Student: Here is the starting design, a 72-residue minibinder: SNSERAKAMANLLKRYADIAKDSSDPDEIIKILAKEFSPYSPFDVEEIKELLRKYISGDISDEEFEEFLLSN

Its target is a hexapeptide repeat-containing transferase from Campylobacter upsaliensis: MNSSCTFMDRGGITIGDDVFIAPKVCLTTINHDFNPYNRKATFTKLIVIKDRVWIGINATICPGVTIGENSIIATGSVVTKDVPPNVIVGGNPAKILKRL

Predicted complex (target, then binder):
Amino acid sequence: MNSSCTFMDRGGITIGDDVFIAPKVCLTTINHDFNPYNRKATFTKLIVIKDRVWIGINATICPGVTIGENSIIATGSVVTKDVPPNVIVGGNPAKILKRL
Amino acid sequence: SNSERAKAMANLLKRYADIAKDSSDPDEIIKILAKEFSPYSPFDVEEIKELLRKYISGDISDEEFEEFLLSN
């Protein structure tokens, strides 16, 4: 795991085998309830990174995201939804660029 | 260690290159791989694309490819 990575880990992060996480990656498991009548509630959502995933420089992985095996998160991406296995995603919000 | 991290990175890039060889659009995958790997390599993006193409075509061996990926 790269020493430049930022972890906001109140909900847990699971990382599989042979994962490469580049510098400046942010993995956040904390989200706030957007209900204006319940501001005390915070909740956490597990991030799951499966085997053989590459997370490019300065990517952000949002709460509750699962990244499927072999997939690539391109540099600078903001991943707001689950990423299926065997794809390359990129952008903000991240979208599938290529199927591997 | 840095050596182990570099080896893991090279192994992963090699696996993606192997996957690309069987894909319907290997050149686009090669382009993306080269861009993602270039910050960790003394080679520029175009040099890495050519290296990936040579590996996929069989013009260089597994050992030659690994040597290029691990060079600083």

How does the binder sit?

Tutor: Two helices and nearby loops lie against a target surface made mostly of loops. The binder's Met9, Leu12, Tyr16, Glu36 and Tyr40 surround target Trp54, while its Ile19 and Ile29 reach target Leu100. All structures and changes in binding here are computed, not measured.

Student: The first variant combines p.Tyr16Leu and p.Leu33Phe. Tyr16, in the first helix, hydrogen-bonds to the target backbone at Arg52, Trp54 and Ser71, while Leu33, in the second, grazes target Ile72. Could these boost binding?

Tutor: No, predicted binding falls sharply, and no reliable pose emerges. Leucine has no hydroxyl for those bonds, though the bulkier Phe33 may also interfere. The starting sequence remains our working design.

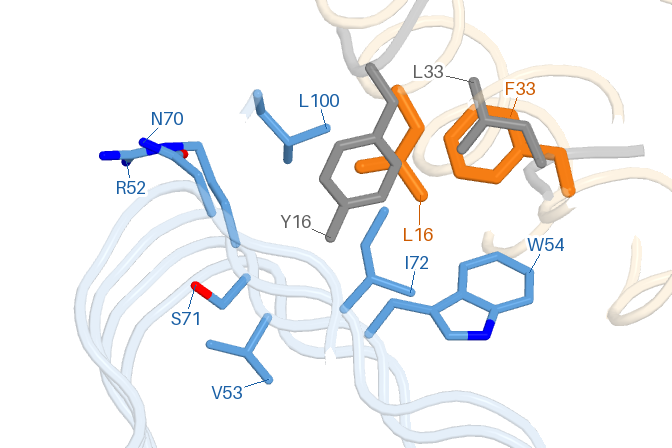
The sites of p.Tyr16Leu and p.Leu33Phe near target Trp54 and Ile72, with old side chains gray, new ones orange and target residues blue. Only one of the repeated predictions is pictured each time, with dashes for its possible hydrogen bonds; some don't hold up in repeat predictions, and the text doesn't count them.

Student: Take p.Tyr16Met with p.Tyr40Phe. Tyr40, in a loop, rests against target Phe20, Pro23, Trp54 and Ile57. Do they undermine what the working design does well?

Tutor: Yes, predicted binding weakens. Phe40 keeps those neighbours and adds target Ala22. Met16 touches target Asn70 and Ile72 but loses the backbone bonds and the contact with Trp54, making it the likelier cause.

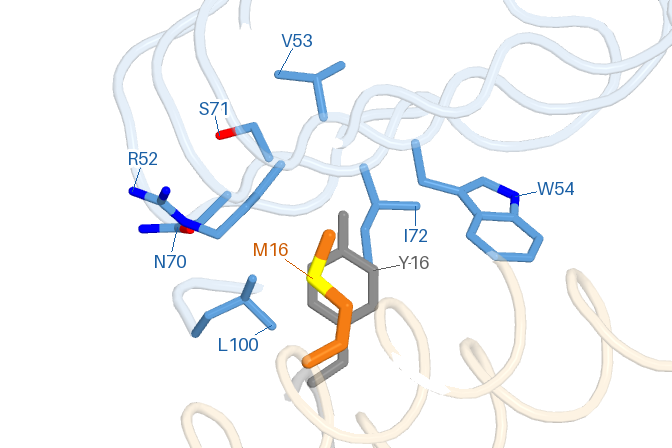
The p.Tyr16Met substitution beside target Arg52, Trp54, Asn70 and Ile72.

Student: Asp25, in a loop, forms a salt bridge with target Lys98. Glu36, in the second helix, lies against target Trp54 and Ala74 and hydrogen-bonds to Thr75. With p.Asp25Glu and p.Glu36Met, is binding tightened or loosened?

Tutor: Loosened, the prediction says. Glu25 preserves the salt bridge. Met36 finds target Trp54, Ile72 and Ala74, but both the side-chain and backbone bonds to Thr75 disappear. Hydrophobic packing probably cannot replace the carboxylate there.

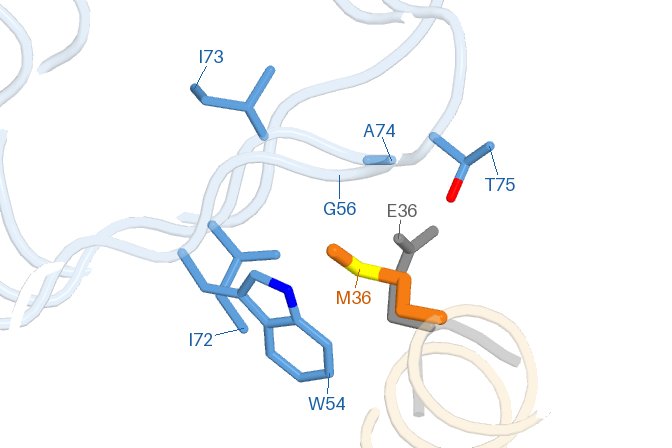
The p.Glu36Met substitution near target Trp54, Ala74 and Thr75.

Student: In the second helix, Glu28 brushes target Lys98 and Ile32 meets target Ile88. Could p.Glu28Pro with p.Ile32Leu strengthen binding?

Tutor: No, it is predicted to be much weaker, with no trustworthy placement. Proline may disturb the helix, and leucine's different branching may suit Ile88 less well.

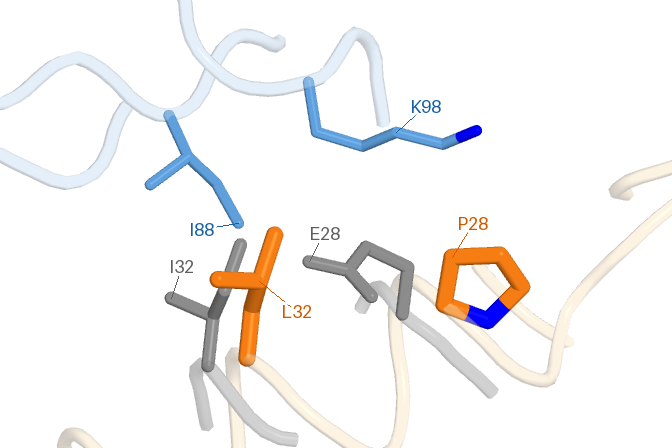
The sites of p.Ile32Leu and p.Glu28Pro, with target Ile88 and Lys98.

Student: Next, p.Ile19Val and p.Ile32Ala shorten the side chains touching target Leu100 and Ile88. Does that undermine the working design?

Tutor: Yes, heavily, in the prediction, and the binder's position becomes uncertain. Shorter side chains may leave gaps against these hydrophobic partners, though I cannot divide the effect between them.

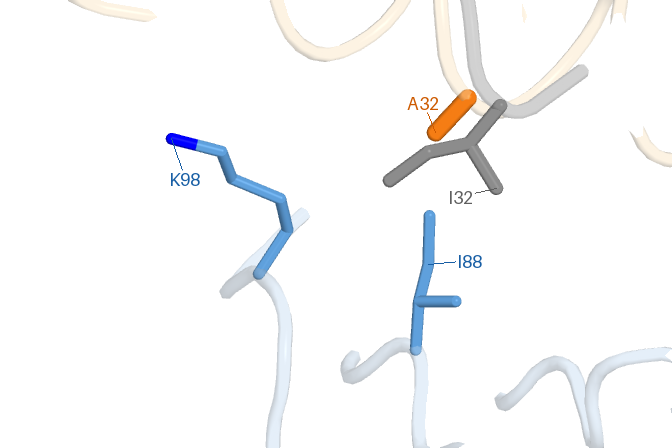
The p.Ile32Ala substitution beside target Ile88 and Lys98.

Student: Leu12, in the first helix, lies against target Arg52 and Trp54, and Glu36 bonds to target Thr75. Do p.Leu12Val and p.Glu36Ser tighten or loosen binding?

Tutor: They are expected to loosen it greatly, and no convincing complex forms. Both replacements may be too short to reach their partners, and valine is also less suited to a helix.

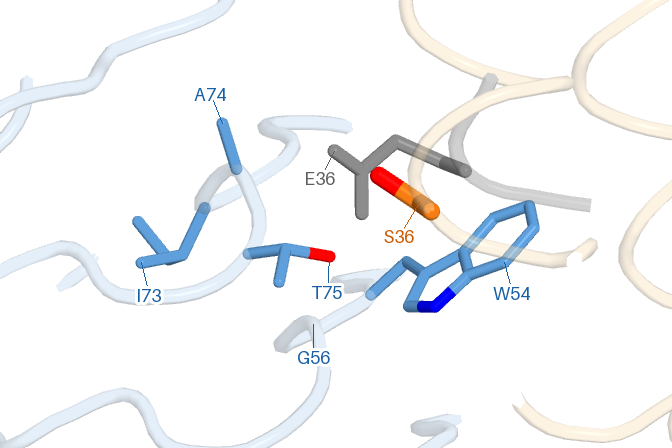
The p.Glu36Ser substitution near target Trp54, Ala74 and Thr75.

Student: Could p.Glu36Asp, at that same Thr75 contact, boost binding together with p.Pro39Lys? Pro39 is a loop residue touching target Ile57.

Tutor: No, computed binding drops steeply, without a dependable pose. Aspartate keeps the charge but is one carbon shorter, so reach may matter. This variant alone cannot separate that from the loss of proline.

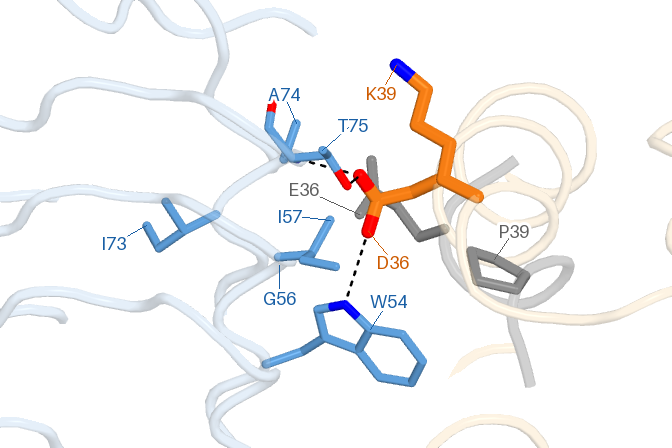
The sites of p.Glu36Asp and p.Pro39Lys near target Trp54, Ile57 and Thr75.

Student: Both Tyr16 and Tyr40 flank target Trp54. Do p.Tyr16Phe and p.Tyr40His undermine that arrangement?

Tutor: Yes, predicted binding is far poorer, with no credible pose. Phe16 lacks the hydroxyl that could bond to the target backbone, and His40 offers a smaller, more polar ring to a hydrophobic patch. Either could be responsible.

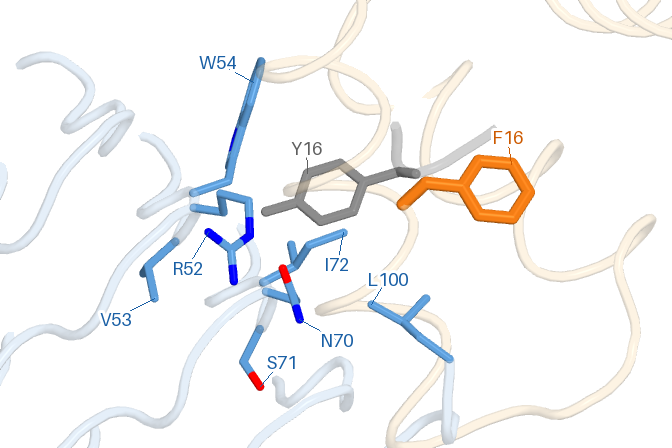
The p.Tyr16Phe substitution, laid onto the earlier design's pose, near target Arg52, Trp54 and Ser71.

Student: What about p.Tyr16His with p.Ile32Leu, changing the backbone-bonding ring and the contact with target Ile88? Tighter or looser?

Tutor: Much looser, as modelled. Yet His16 hydrogen-bonds to the target backbone at Arg52 and Asn70 and touches Trp54 and Ile72, while Leu32 still meets Ile88. Binder Tyr40 does lose target Trp54, but the contacts don't fully explain so large a drop.

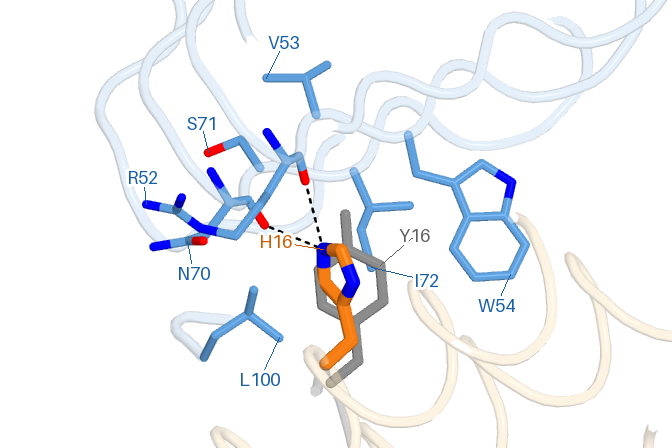
The p.Tyr16His substitution among target Arg52, Trp54, Asn70 and Ile72.

Student: Could p.Tyr16Trp, at the same backbone site, raise affinity along with p.Asp25Gln, at the salt bridge to target Lys98?

Tutor: No, predicted affinity falls a long way, and the binder finds no settled position. Tryptophan may be too bulky to fit as tyrosine does, and neutral glutamine cannot form a salt bridge.

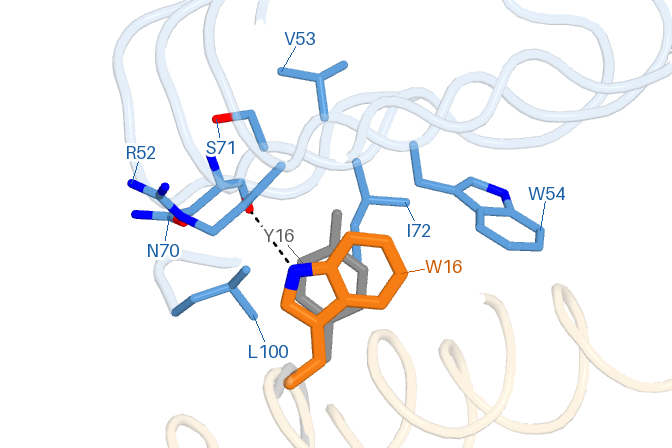
The p.Tyr16Trp substitution near target Arg52, Trp54 and Ile72.

Student: Ala8 and Asn11, in the first helix, make no lasting target contact. Do p.Ala8Leu and p.Asn11Arg undermine the working design?

Tutor: No, they are predicted to build on it. Leu8 settles against target Asp18 and Phe20, and Arg11 forms a salt bridge with that aspartate, although Tyr16 loses its bond to target Ser71. Added hydrophobic contact and complementary charge plausibly both help. This becomes the working design.

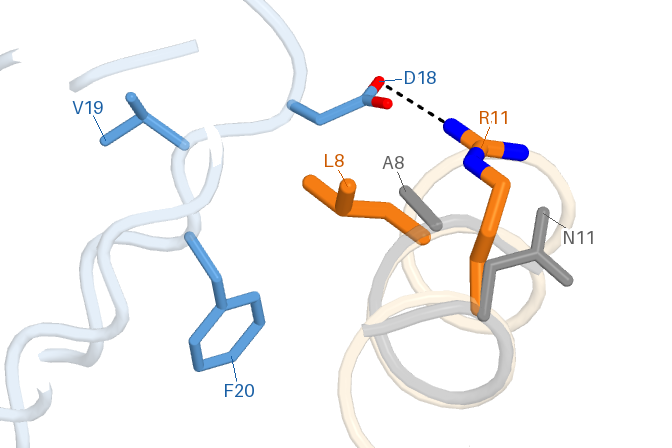
The p.Ala8Leu and p.Asn11Arg substitutions beside target Asp18 and Phe20.

Student: Ile19 touches target Leu100, while Ser23, in the loop after the first helix, has no steady partner. With p.Ile19Leu and p.Ser23Lys, is binding tightened or loosened?

Tutor: Tightened, according to the prediction. Leu19 reaches target Asn70 as well as Leu100, and Lys23 also lies against Leu100, presumably using its hydrocarbon stretch. The extra packing seems to outweigh losing the contact between Tyr16 and target Leu100 and the salt bridge between Asp25 and target Lys98. Both substitutions join the working design.

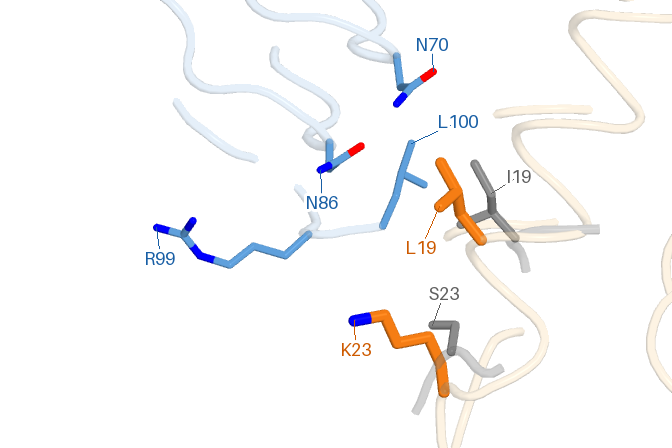
The p.Ile19Leu and p.Ser23Lys substitutions near target Asn70 and Leu100.

Student: Arg5, early in the first helix, touches target Phe20, as does Tyr40. Could p.Arg5Glu with p.Tyr40His boost binding?

Tutor: No, a large loss is predicted, and the pose is unreliable. Histidine again seems a poor match for the hydrophobic patch, but the charge reversal at position 5 could contribute.

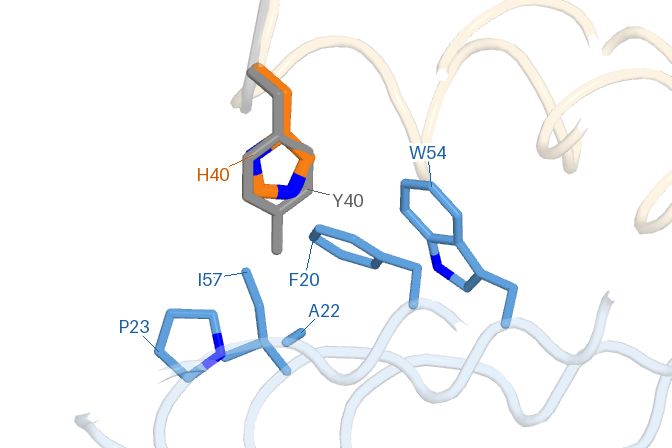
The p.Tyr40His substitution, laid onto the earlier design's pose, near target Phe20, Pro23, Trp54 and Ile57.

Student: Now pair p.Arg5Glu with p.Pro39Lys, at the contacts with target Phe20 and Ile57. Do they undermine the working design?

Tutor: No, predicted binding keeps pace, and the working design stays unchanged. Glu5 still touches target Phe20, Lys39 meets target Ile57 and Thr75, and Tyr40 gains a bond to the backbone of Ile57. Since this pair is tolerated, His40 and Asp36 look the likelier causes of the earlier losses they shared with these substitutions.

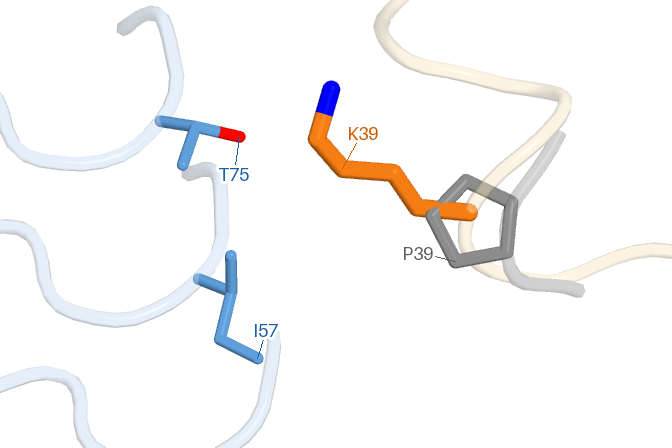
The p.Pro39Lys substitution beside target Ile57 and Thr75.

Student: Met9, in the first helix, shares target Phe20 and Trp54 with Tyr40. Do p.Met9Arg and p.Tyr40His tighten or loosen binding?

Tutor: They loosen it markedly in the model, leaving no well-defined pose. Both bring polarity to an aromatic surface. With His40 present, though, I cannot judge Arg9 separately.

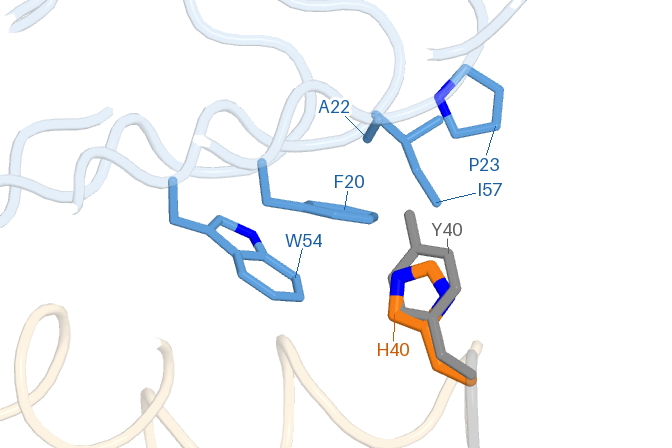
The p.Tyr40His substitution, laid onto the earlier design's pose, with target Phe20, Trp54 and Ile57.

Student: Could p.Met9Arg, at those same rings, improve binding alongside p.Ser71Ala? The binder's Ser71 lies in its tail, without a regular target contact.

Tutor: No, expected binding is far weaker, again with no secure placement. Given that serine's lack of contacts, the likelier explanation is arginine's charge sitting where methionine packed against target Phe20 and Trp54.

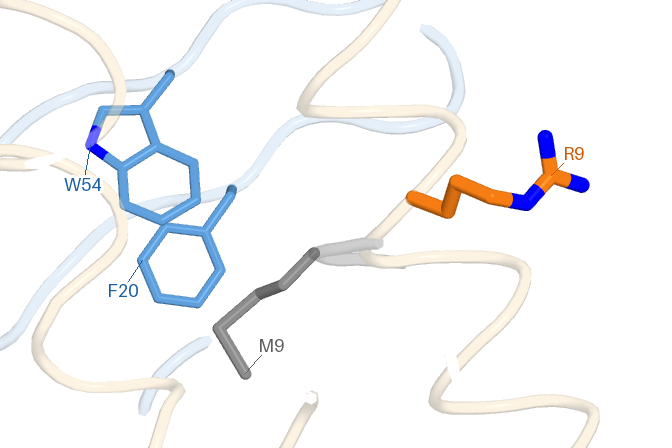
The p.Met9Arg substitution, laid onto the earlier design's pose, beside target Phe20 and Trp54.

Student: In the working design, Leu12 touches target Phe20, Arg52 and Trp54, and Tyr40 covers its hydrophobic patch. Do p.Leu12Ile and p.Tyr40Phe undermine this?

Tutor: Yes, predicted binding declines. Phe40 again keeps its neighbours and adds target Ala22. Ile12 loses target Arg52, and nearby Leu8 comes away from target Asp18 and Phe20. Isoleucine's branch near the backbone may shift the helix's packing, though the missing hydroxyl at position 40 could matter too.

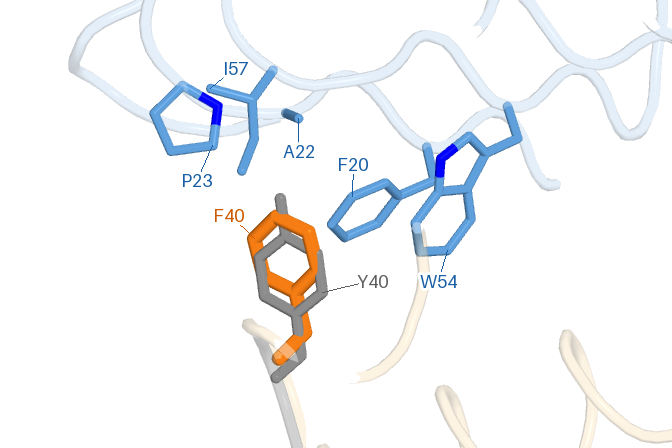
The p.Tyr40Phe substitution among target Phe20, Ala22, Pro23, Trp54 and Ile57.

Student: Which design comes out best overall?

Tutor: The one carrying p.Ala8Leu, p.Asn11Arg, p.Ile19Leu and p.Ser23Lys. It is predicted to bind far better than the start, with a confidently modelled interface. Its sequence is: SNSERAKLMARLLKRYADLAKDKSDPDEIIKILAKEFSPYSPFDVEEIKELLRKYISGDISDEEFEEFLLSN

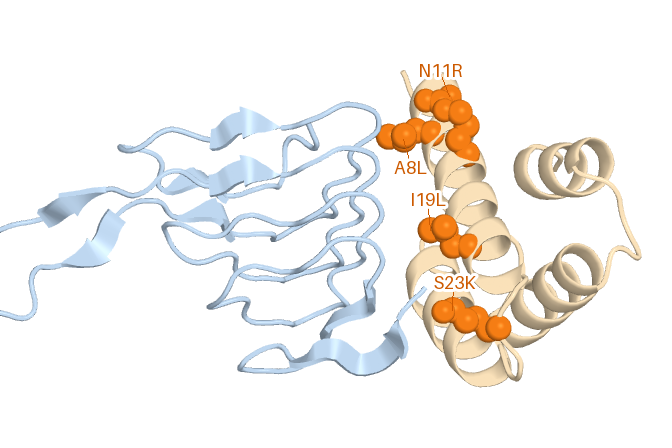
The whole final complex, with the target pale blue, the binder pale orange and side chains that differ from the start as orange spheres.

Student: So what does this target want from a binder?

Tutor: The predictions favor hydrophobic side chains around target Phe20 and Trp54, supplied by binder Met9, Leu12 and Tyr40. They favor tyrosine at 16, packing against Trp54 while bonding to the target backbone, and glutamate at 36, with the length and polarity to bond to target Thr75. Isoleucine at 32 suits target Ile88.

The predicted gains come at the edges: Leu8 with Arg11 at target Phe20 and Asp18, and Leu19 with Lys23 around target Asn70 and Leu100. Binder positions 5 and 39 appear more forgiving, and the salt bridge from Asp25 seems dispensable.

They weigh against replacing Tyr16 or Glu36, shortening the hydrophobic contacts, and introducing arginine at 9, histidine at 40, proline at 28, or valine or isoleucine at 12. Because the substitutions come in pairs, each single-position preference remains an inference.